Edits to a minibinder against an Asgard thioredoxin-like protein

The starting design was a 92-residue minibinder that met its target with an N-terminal loop and two helices. The target was a thioredoxin-like fold domain-containing protein from the Asgard group. All structures and binding effects described here were computed, and none was observed in an experiment.

Target sequence: MRLELLLAAPPTRRCKALEEMFKQFVSENPKLKLDIYYAGTACSIPTTRGFKKTINKTIKIPMAFINGKPIPKELHNDIEKIRAILSEEFSKGESNWDD

Starting design: GRIEVEPDMEPGEIMDAAMNYLGFEVPPDPEEYERQMDRKYEEFIRMLERQAEEGENPELDEEAIRRILRREFRRYMRAKIRFVRERRRAQQ

The binder's R2 and E4 paired their backbone with the target's K57 to I59 stretch, while its E4, E6 and D8 formed salt bridges with the target's K73, K60 and R14. From helix 1, E13 also bridged to that R14, and D16, A17 and N20 lay against the target's A8, A39, I61 and I59. From helix 4, K80, F83 and R87 covered the target's A9 to P11 loop and Y38. This design was the first baseline, and each edited design was compared with the baseline of the moment.

Predicted affinity after R2M+E6D+K80R+F83Y was reduced. The original residues had supplied backbone pairing, the salt bridge to the target's K60, and contacts around its A9. The new binder could not be placed reliably, so no single edit could be blamed.

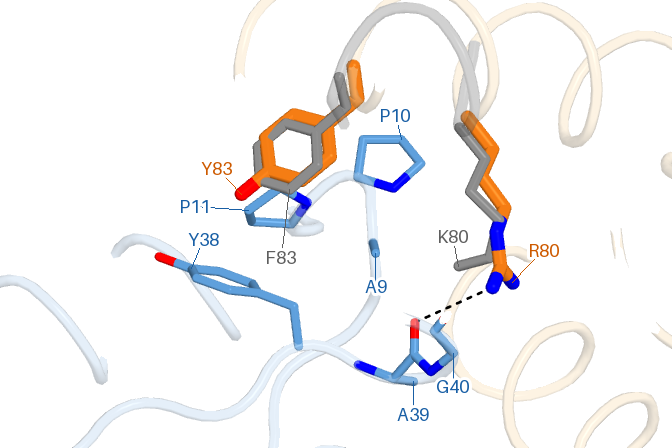
F83Y and K80R near the target's A9, P10, P11 and Y38, with old side chains gray, new ones orange and target residues blue. The close-ups each come from a single predicted structure, whose polar contacts are dashed; the text goes by what most predictions agree on, which may be fewer bonds.

With V26W+F83V, the modelled complex seemed much more loosely bound. The binder's V26 had only grazed the target's G40, whereas F83 had spread over A9, P10, P11 and Y38. The new pose was uncertain. Valine may have been too small to replace the ring, though the bulky tryptophan could also have interfered.

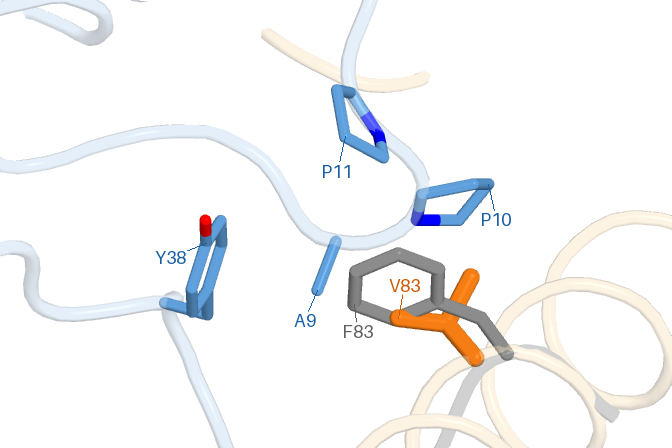
F83V beside the target's A9, P10, P11 and Y38.

M9E+N20Y+V26T+K80W made predicted binding weaker. The binder's M9 and V26 had been marginal to the interface, but N20 had rested on the target's I59 and K80 had hydrogen-bonded to the backbone of its A9 and A39. Large aromatics might have crowded those sites, but no dependable structure emerged to show it.

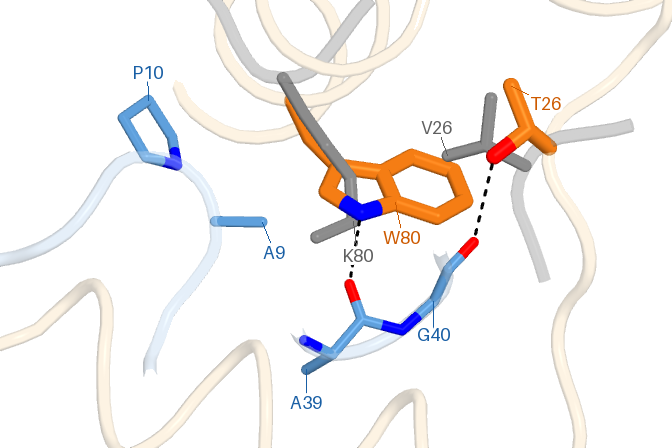
K80W and V26T near the target's A9, P10, A39 and G40.

After R2L+D16F+Y76W+K80L, the binder was expected to lose much affinity relative to the baseline. Its D16 and K80 had both hydrogen-bonded to the backbone of the target's A9, which phenylalanine and leucine side chains cannot do. That was a possible cause, although the pose was unresolved and the other edits could have contributed.

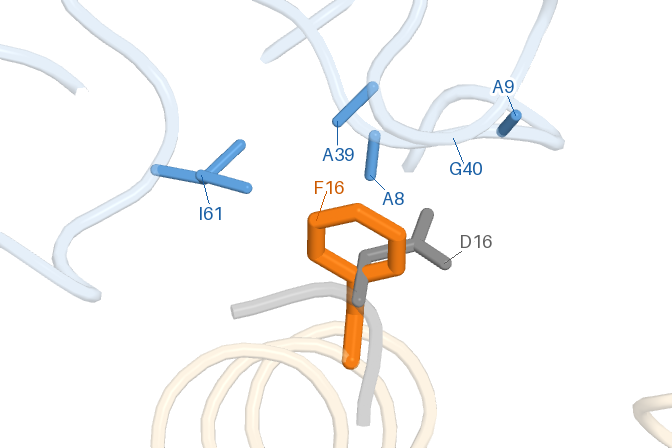
D16F among the target's A8, A9, A39, G40 and I61.

The R2K+E4S+E6Q+M9F design was judged about equivalent to the baseline in predicted binding. The binder shifted, leaving none of the edited residues in consistent contact, and its D8 lost the target's R14 and N77. Its A17, Y21 and E59 instead gathered on the target's I59, perhaps compensating with nonpolar contact. The starting design remained the baseline.

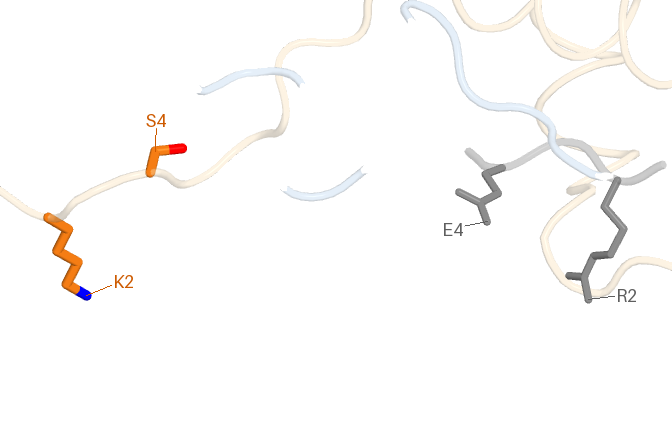
E4S and R2K, with the old binder laid onto the new pose and no target residue close enough to draw.

Predicted affinity after E13W+R87K was reduced. In helix 1, the binder's E13 had hydrogen-bonded to the target's T12, leaned on I61 and paired with R14, while R87 in helix 4 had lain against the target's Y38. No reliable pose was found. Tryptophan removed the charge that complemented R14, a plausible cost that could not be separated from R87K.

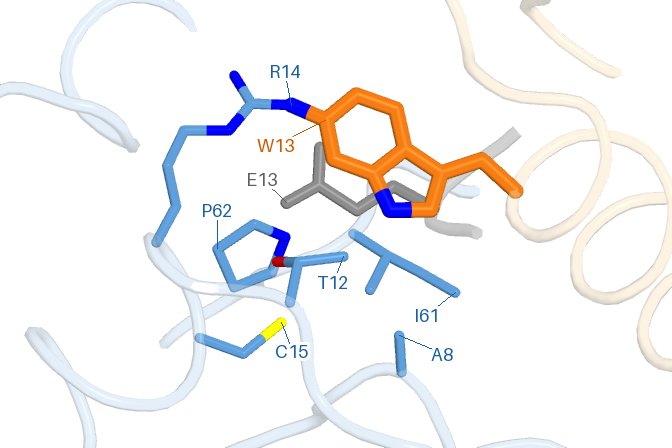
E13W near the target's T12, R14, I61 and P62.

With N20P, the modelled complex seemed more tightly bound. Proline kept the asparagine's contact with the target's I59, and its neighbours in helix 1 joined in: the binder's A17 reached I59, M19 met G40, and Y21 hydrogen-bonded to the backbone of I55. Proline often disrupts helices, but here its compact nonpolar ring may have suited the isoleucine and adjusted the helix to fit. This design became the baseline.

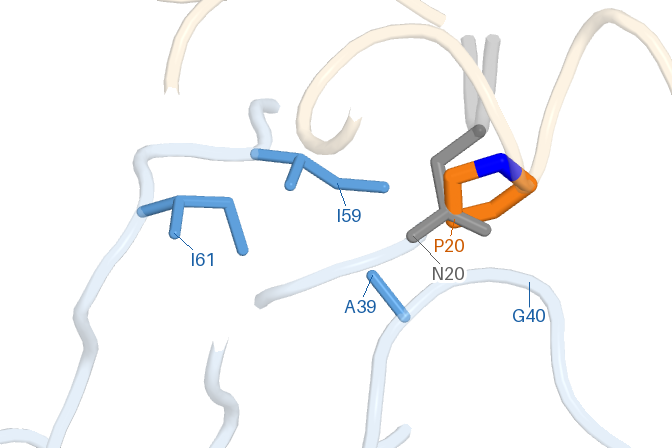
N20P beside the target's A39, G40, I59 and I61.

E13Y made predicted binding far weaker, and the binder no longer had a well-defined placement. This single edit removed the glutamate that had engaged the target's T12, R14 and I61. Tyrosine can form hydrogen bonds but is bulky and uncharged, so the site probably depended on the acid's charge and shape.

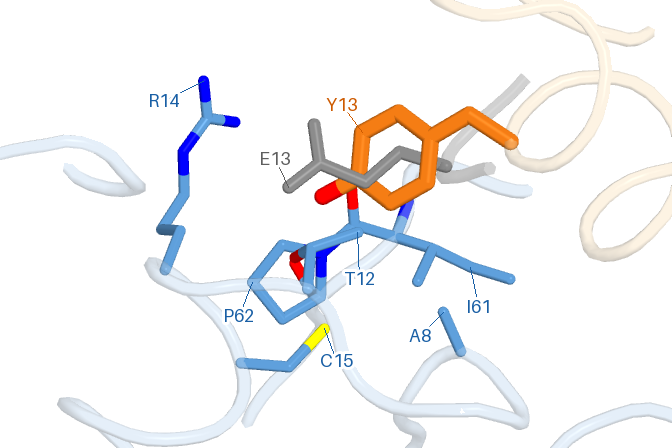
E13Y near the target's T12, R14, I61 and P62.

After R2K+E4M+M9E+A17G, the binder was expected to fall far below the baseline in affinity. Methionine could not reproduce the salt bridge from the binder's E4 to the target's K73. Glycine removed the methyl group that A17 had set against the target's I59, and might also have loosened helix 1. With the pose uncertain, both explanations stayed tentative.

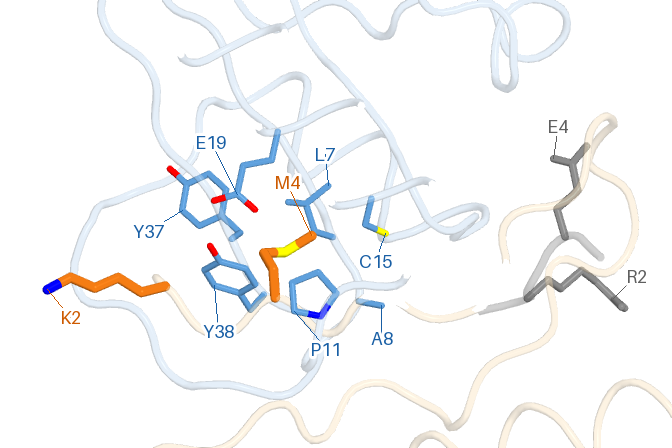
E4M and R2K, with the variant laid onto the earlier design's pose and target residues including L7, A8, Y37 and Y38 drawn.

The G1I+R2L design was judged worse in predicted binding. At the binder's N terminus, isoleucine only brushed the target's N56 and K57, as glycine had, and leucine kept the backbone hydrogen bonds to K57 and I59. The binder's A17 even gained contact with the target's I61, so the contacts did not explain the loss.

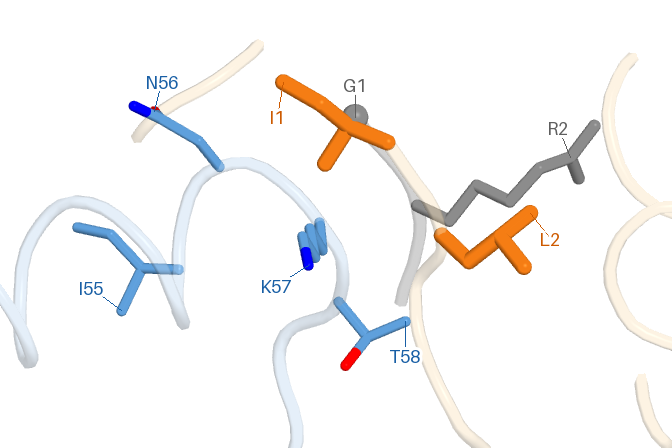
R2L and G1I beside the target's I55, N56, K57 and T58.

Predicted affinity after E6D+Y76H was improved. The shorter acid at binder position 6 kept its salt bridge to the target's K60, added one to R14 and hydrogen-bonded to the target's H76. The binder's own new H76 gave up the tyrosine's hydrogen bond to the target's A9 backbone and made only faint contact. Elsewhere, the binder's D8 lost its bridge to R14, while M9 and K80 gained contact with the target's K60 and G40. The aspartate's wider polar network may have helped, but neither edit was tested alone. Both entered the baseline.

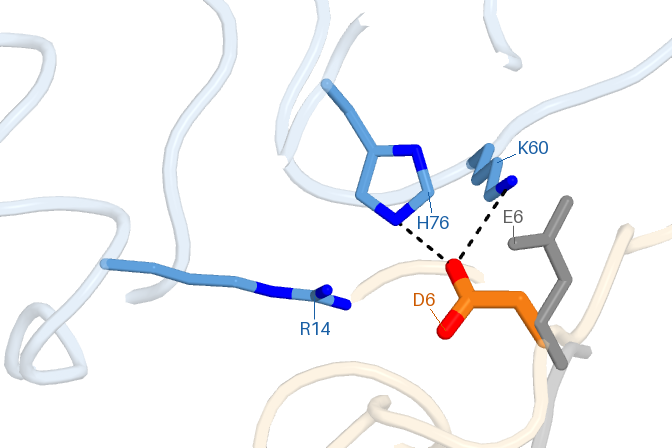
E6D among the target's R14, K60 and H76.

With R2Y+E10S+E25N+F83Y, the modelled complex seemed just as tightly bound. The binder's Y2 preserved the backbone pairing, and Y83 covered the same target residues as phenylalanine, suggesting that both positions could tolerate tyrosine. Its S10 eased off the target's T12 and N25 lost A42. Its D6 and D8 also lost links to the target's R14 and N77, while M19 gained A39. The edits were not kept.

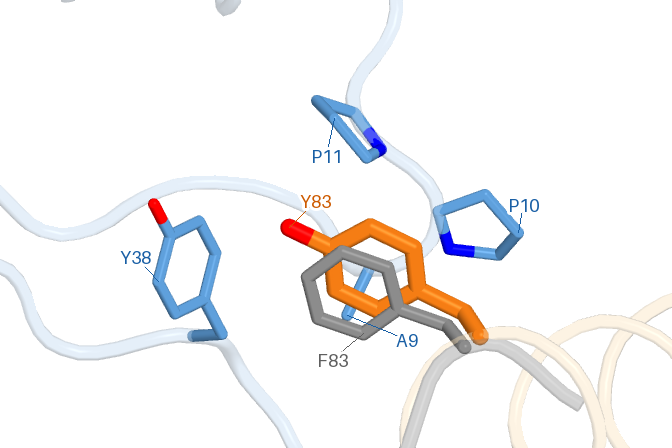
F83Y against the target's A9, P10, P11 and Y38.

D6E+G12A+D16S+Y33Q made predicted binding stronger. The restored glutamate bridged only to the target's K60, and the binder's D8 regained its salt bridge to R14. In helix 1, S16 kept the hydrogen bond to the target's A9 backbone but left A39, which P20 now touched. The binder's K80 gained a hydrogen bond to the target's G40 backbone, although M9, E13 and M19 each lost some contact. Its A12 barely reached the target, and position 33 stayed out of the interface. Serine may have been easier to bury than aspartate, and alanine may have steadied the helix, but the credit could not be divided. This design became the baseline.

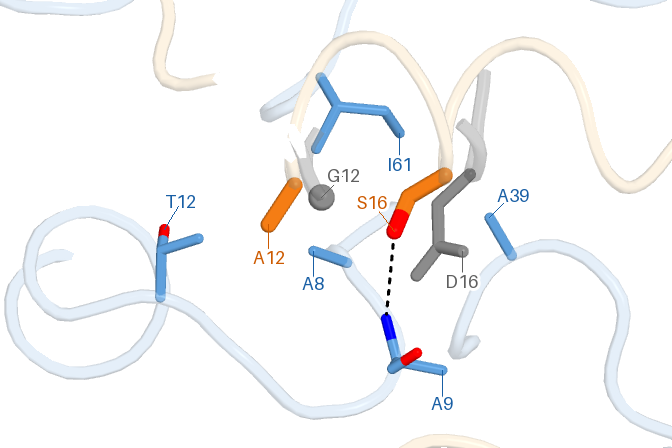
D16S and G12A near the target's A8, A9, T12, A39 and I61.

After D8A+E13D, the binder was expected to show a large loss in affinity, and its position became uncertain. Both original acids had paired with the target's R14, with D8 also bonding to N77 and E13 to T12. Removing one charge and shortening the other probably left R14 poorly matched.

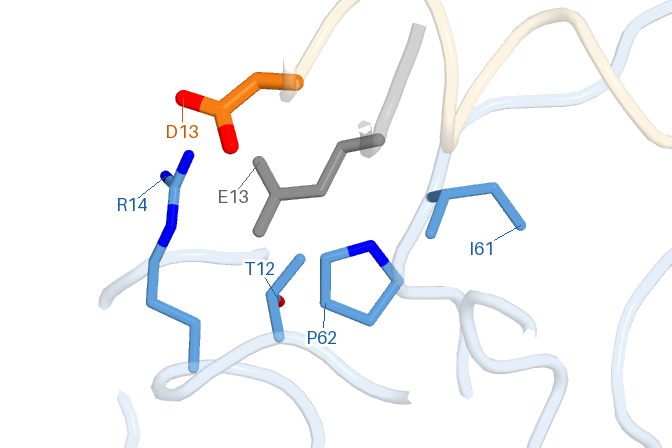
E13D near the target's T12, R14, I61 and P62, with the variant laid onto the earlier design's pose.

The P20M+A79E design was judged worse in predicted binding. Methionine kept the target's A39 and I59 and reached its L6, while the binder's E79 touched P10 as alanine had. However, the binder's Y21 lost both I55 and I59, and E6 lost its salt bridge to K60, despite gains at E13 and K80. Proline may have been holding its neighbour in place, although a charge beside the target's nonpolar P10 could also have been costly.

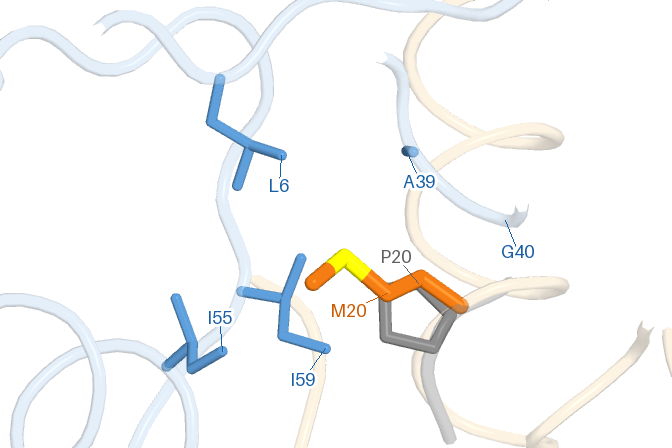
P20M among the target's L6, A39, G40, I55 and I59.

Predicted affinity after E4N+Y21D was sharply reduced. The binder's N4 kept the backbone bond to the target's I59 but lost T58 and the K73 salt bridge. Its D21 formed a backbone bond with the target's G40 in place of the tyrosine's contacts with I55 and I59, and P20 left A39. The lost charge pair and the lost aromatic cover were both plausible causes.

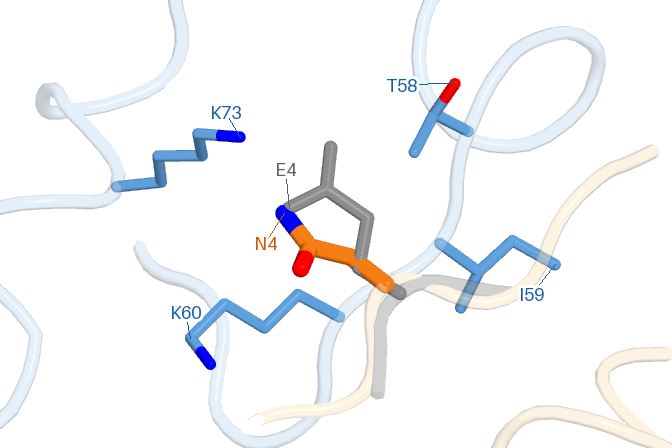
E4N beside the target's T58, I59, K60 and K73.

With F83H, the modelled complex seemed much more loosely bound. Histidine in helix 4 still touched the target's A9, P10 and Y38 but no longer reached P11. Prolines stack well against aromatic faces, and the smaller, more polar ring probably covered this patch less effectively.

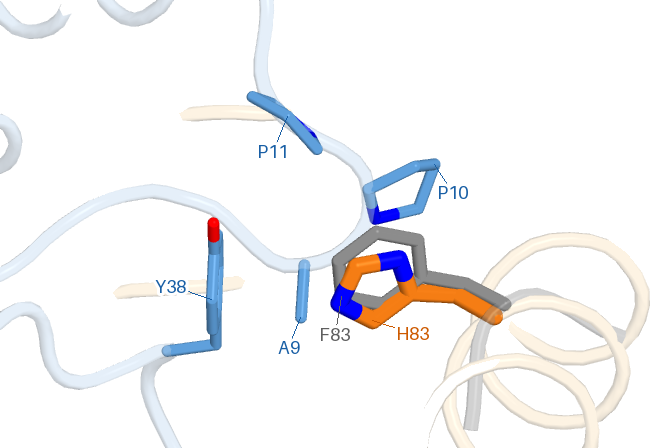
F83H against the target's A9, P10, P11 and Y38.

I3F made predicted binding far weaker. Both side chains only grazed the target's I59, so the contacts offered no explanation. The position lay between the binder's backbone-pairing R2 and E4, where a larger ring might have disturbed the loop.

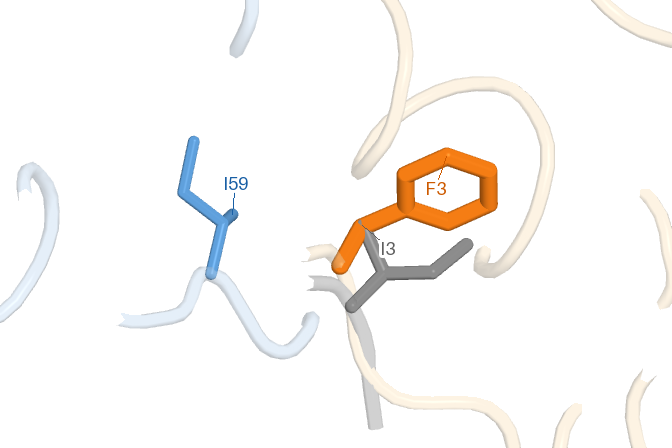
I3F beside the target's I59.

After F83E, the binder was expected to lose much of the baseline's affinity. Glutamate made no lasting contact where phenylalanine had covered the target's A9, P10, P11 and Y38. The binder's K80 also slipped off A9, though it gained a hydrogen bond to the A39 backbone. A charged side chain appeared ill suited to this nonpolar patch.

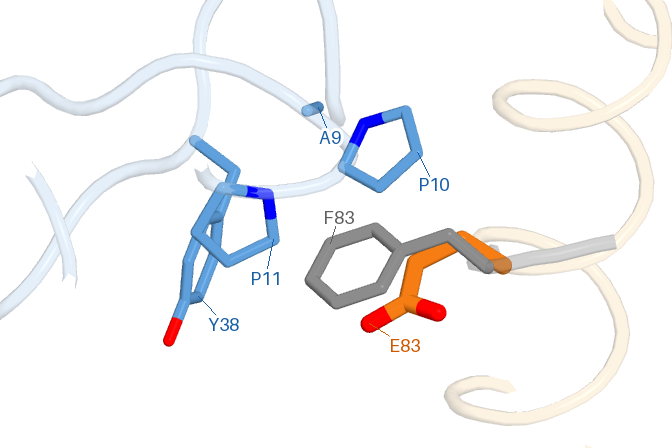
F83E near the target's A9, P10, P11 and Y38.

The best design was the one produced by D6E+G12A+D16S+Y33Q. With position 6 back to glutamate, it differed from the start by G12A+D16S+N20P+Y33Q+Y76H. Its predicted binding was far better than the starting design's, and its interface was modelled with confidence.

Final design: GRIEVEPDMEPAEIMSAAMPYLGFEVPPDPEEQERQMDRKYEEFIRMLERQAEEGENPELDEEAIRRILRREFRRHMRAKIRFVRERRRAQQ

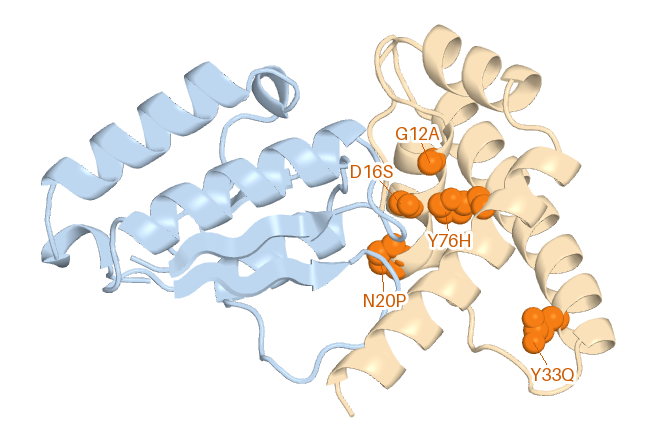
The whole final complex, with the target pale blue, the binder pale orange and side chains that differ from the start as orange spheres.

The predictions favored a binder that answered the target's basic residues with acids and covered its nonpolar loops closely. The clearest side-chain preferences were glutamate at binder position 13, facing the target's T12 and R14, and a large aromatic at 83, over its A9, P10, P11 and Y38. Phenylalanine served there, and tyrosine seemed tolerated in one combination. At 20, the predictions favored proline against the target's I59, flanked by the binder's A17 and Y21.

In the binder's N-terminal loop, they favored keeping the backbone pairing of positions 2 and 4, isoleucine at 3, and acids at 4, 6 and 8 for the target's K73, K60 and R14. Either acid appeared workable at 6. A small hydrogen-bonding residue at 16 and lysine at 80 suited the target's backbone around A9 and G40. Apart from I3, these preferences rested on grouped edits and were less certain. The changes most clearly disfavored were an aromatic at 13, histidine or glutamate at 83, and phenylalanine at 3.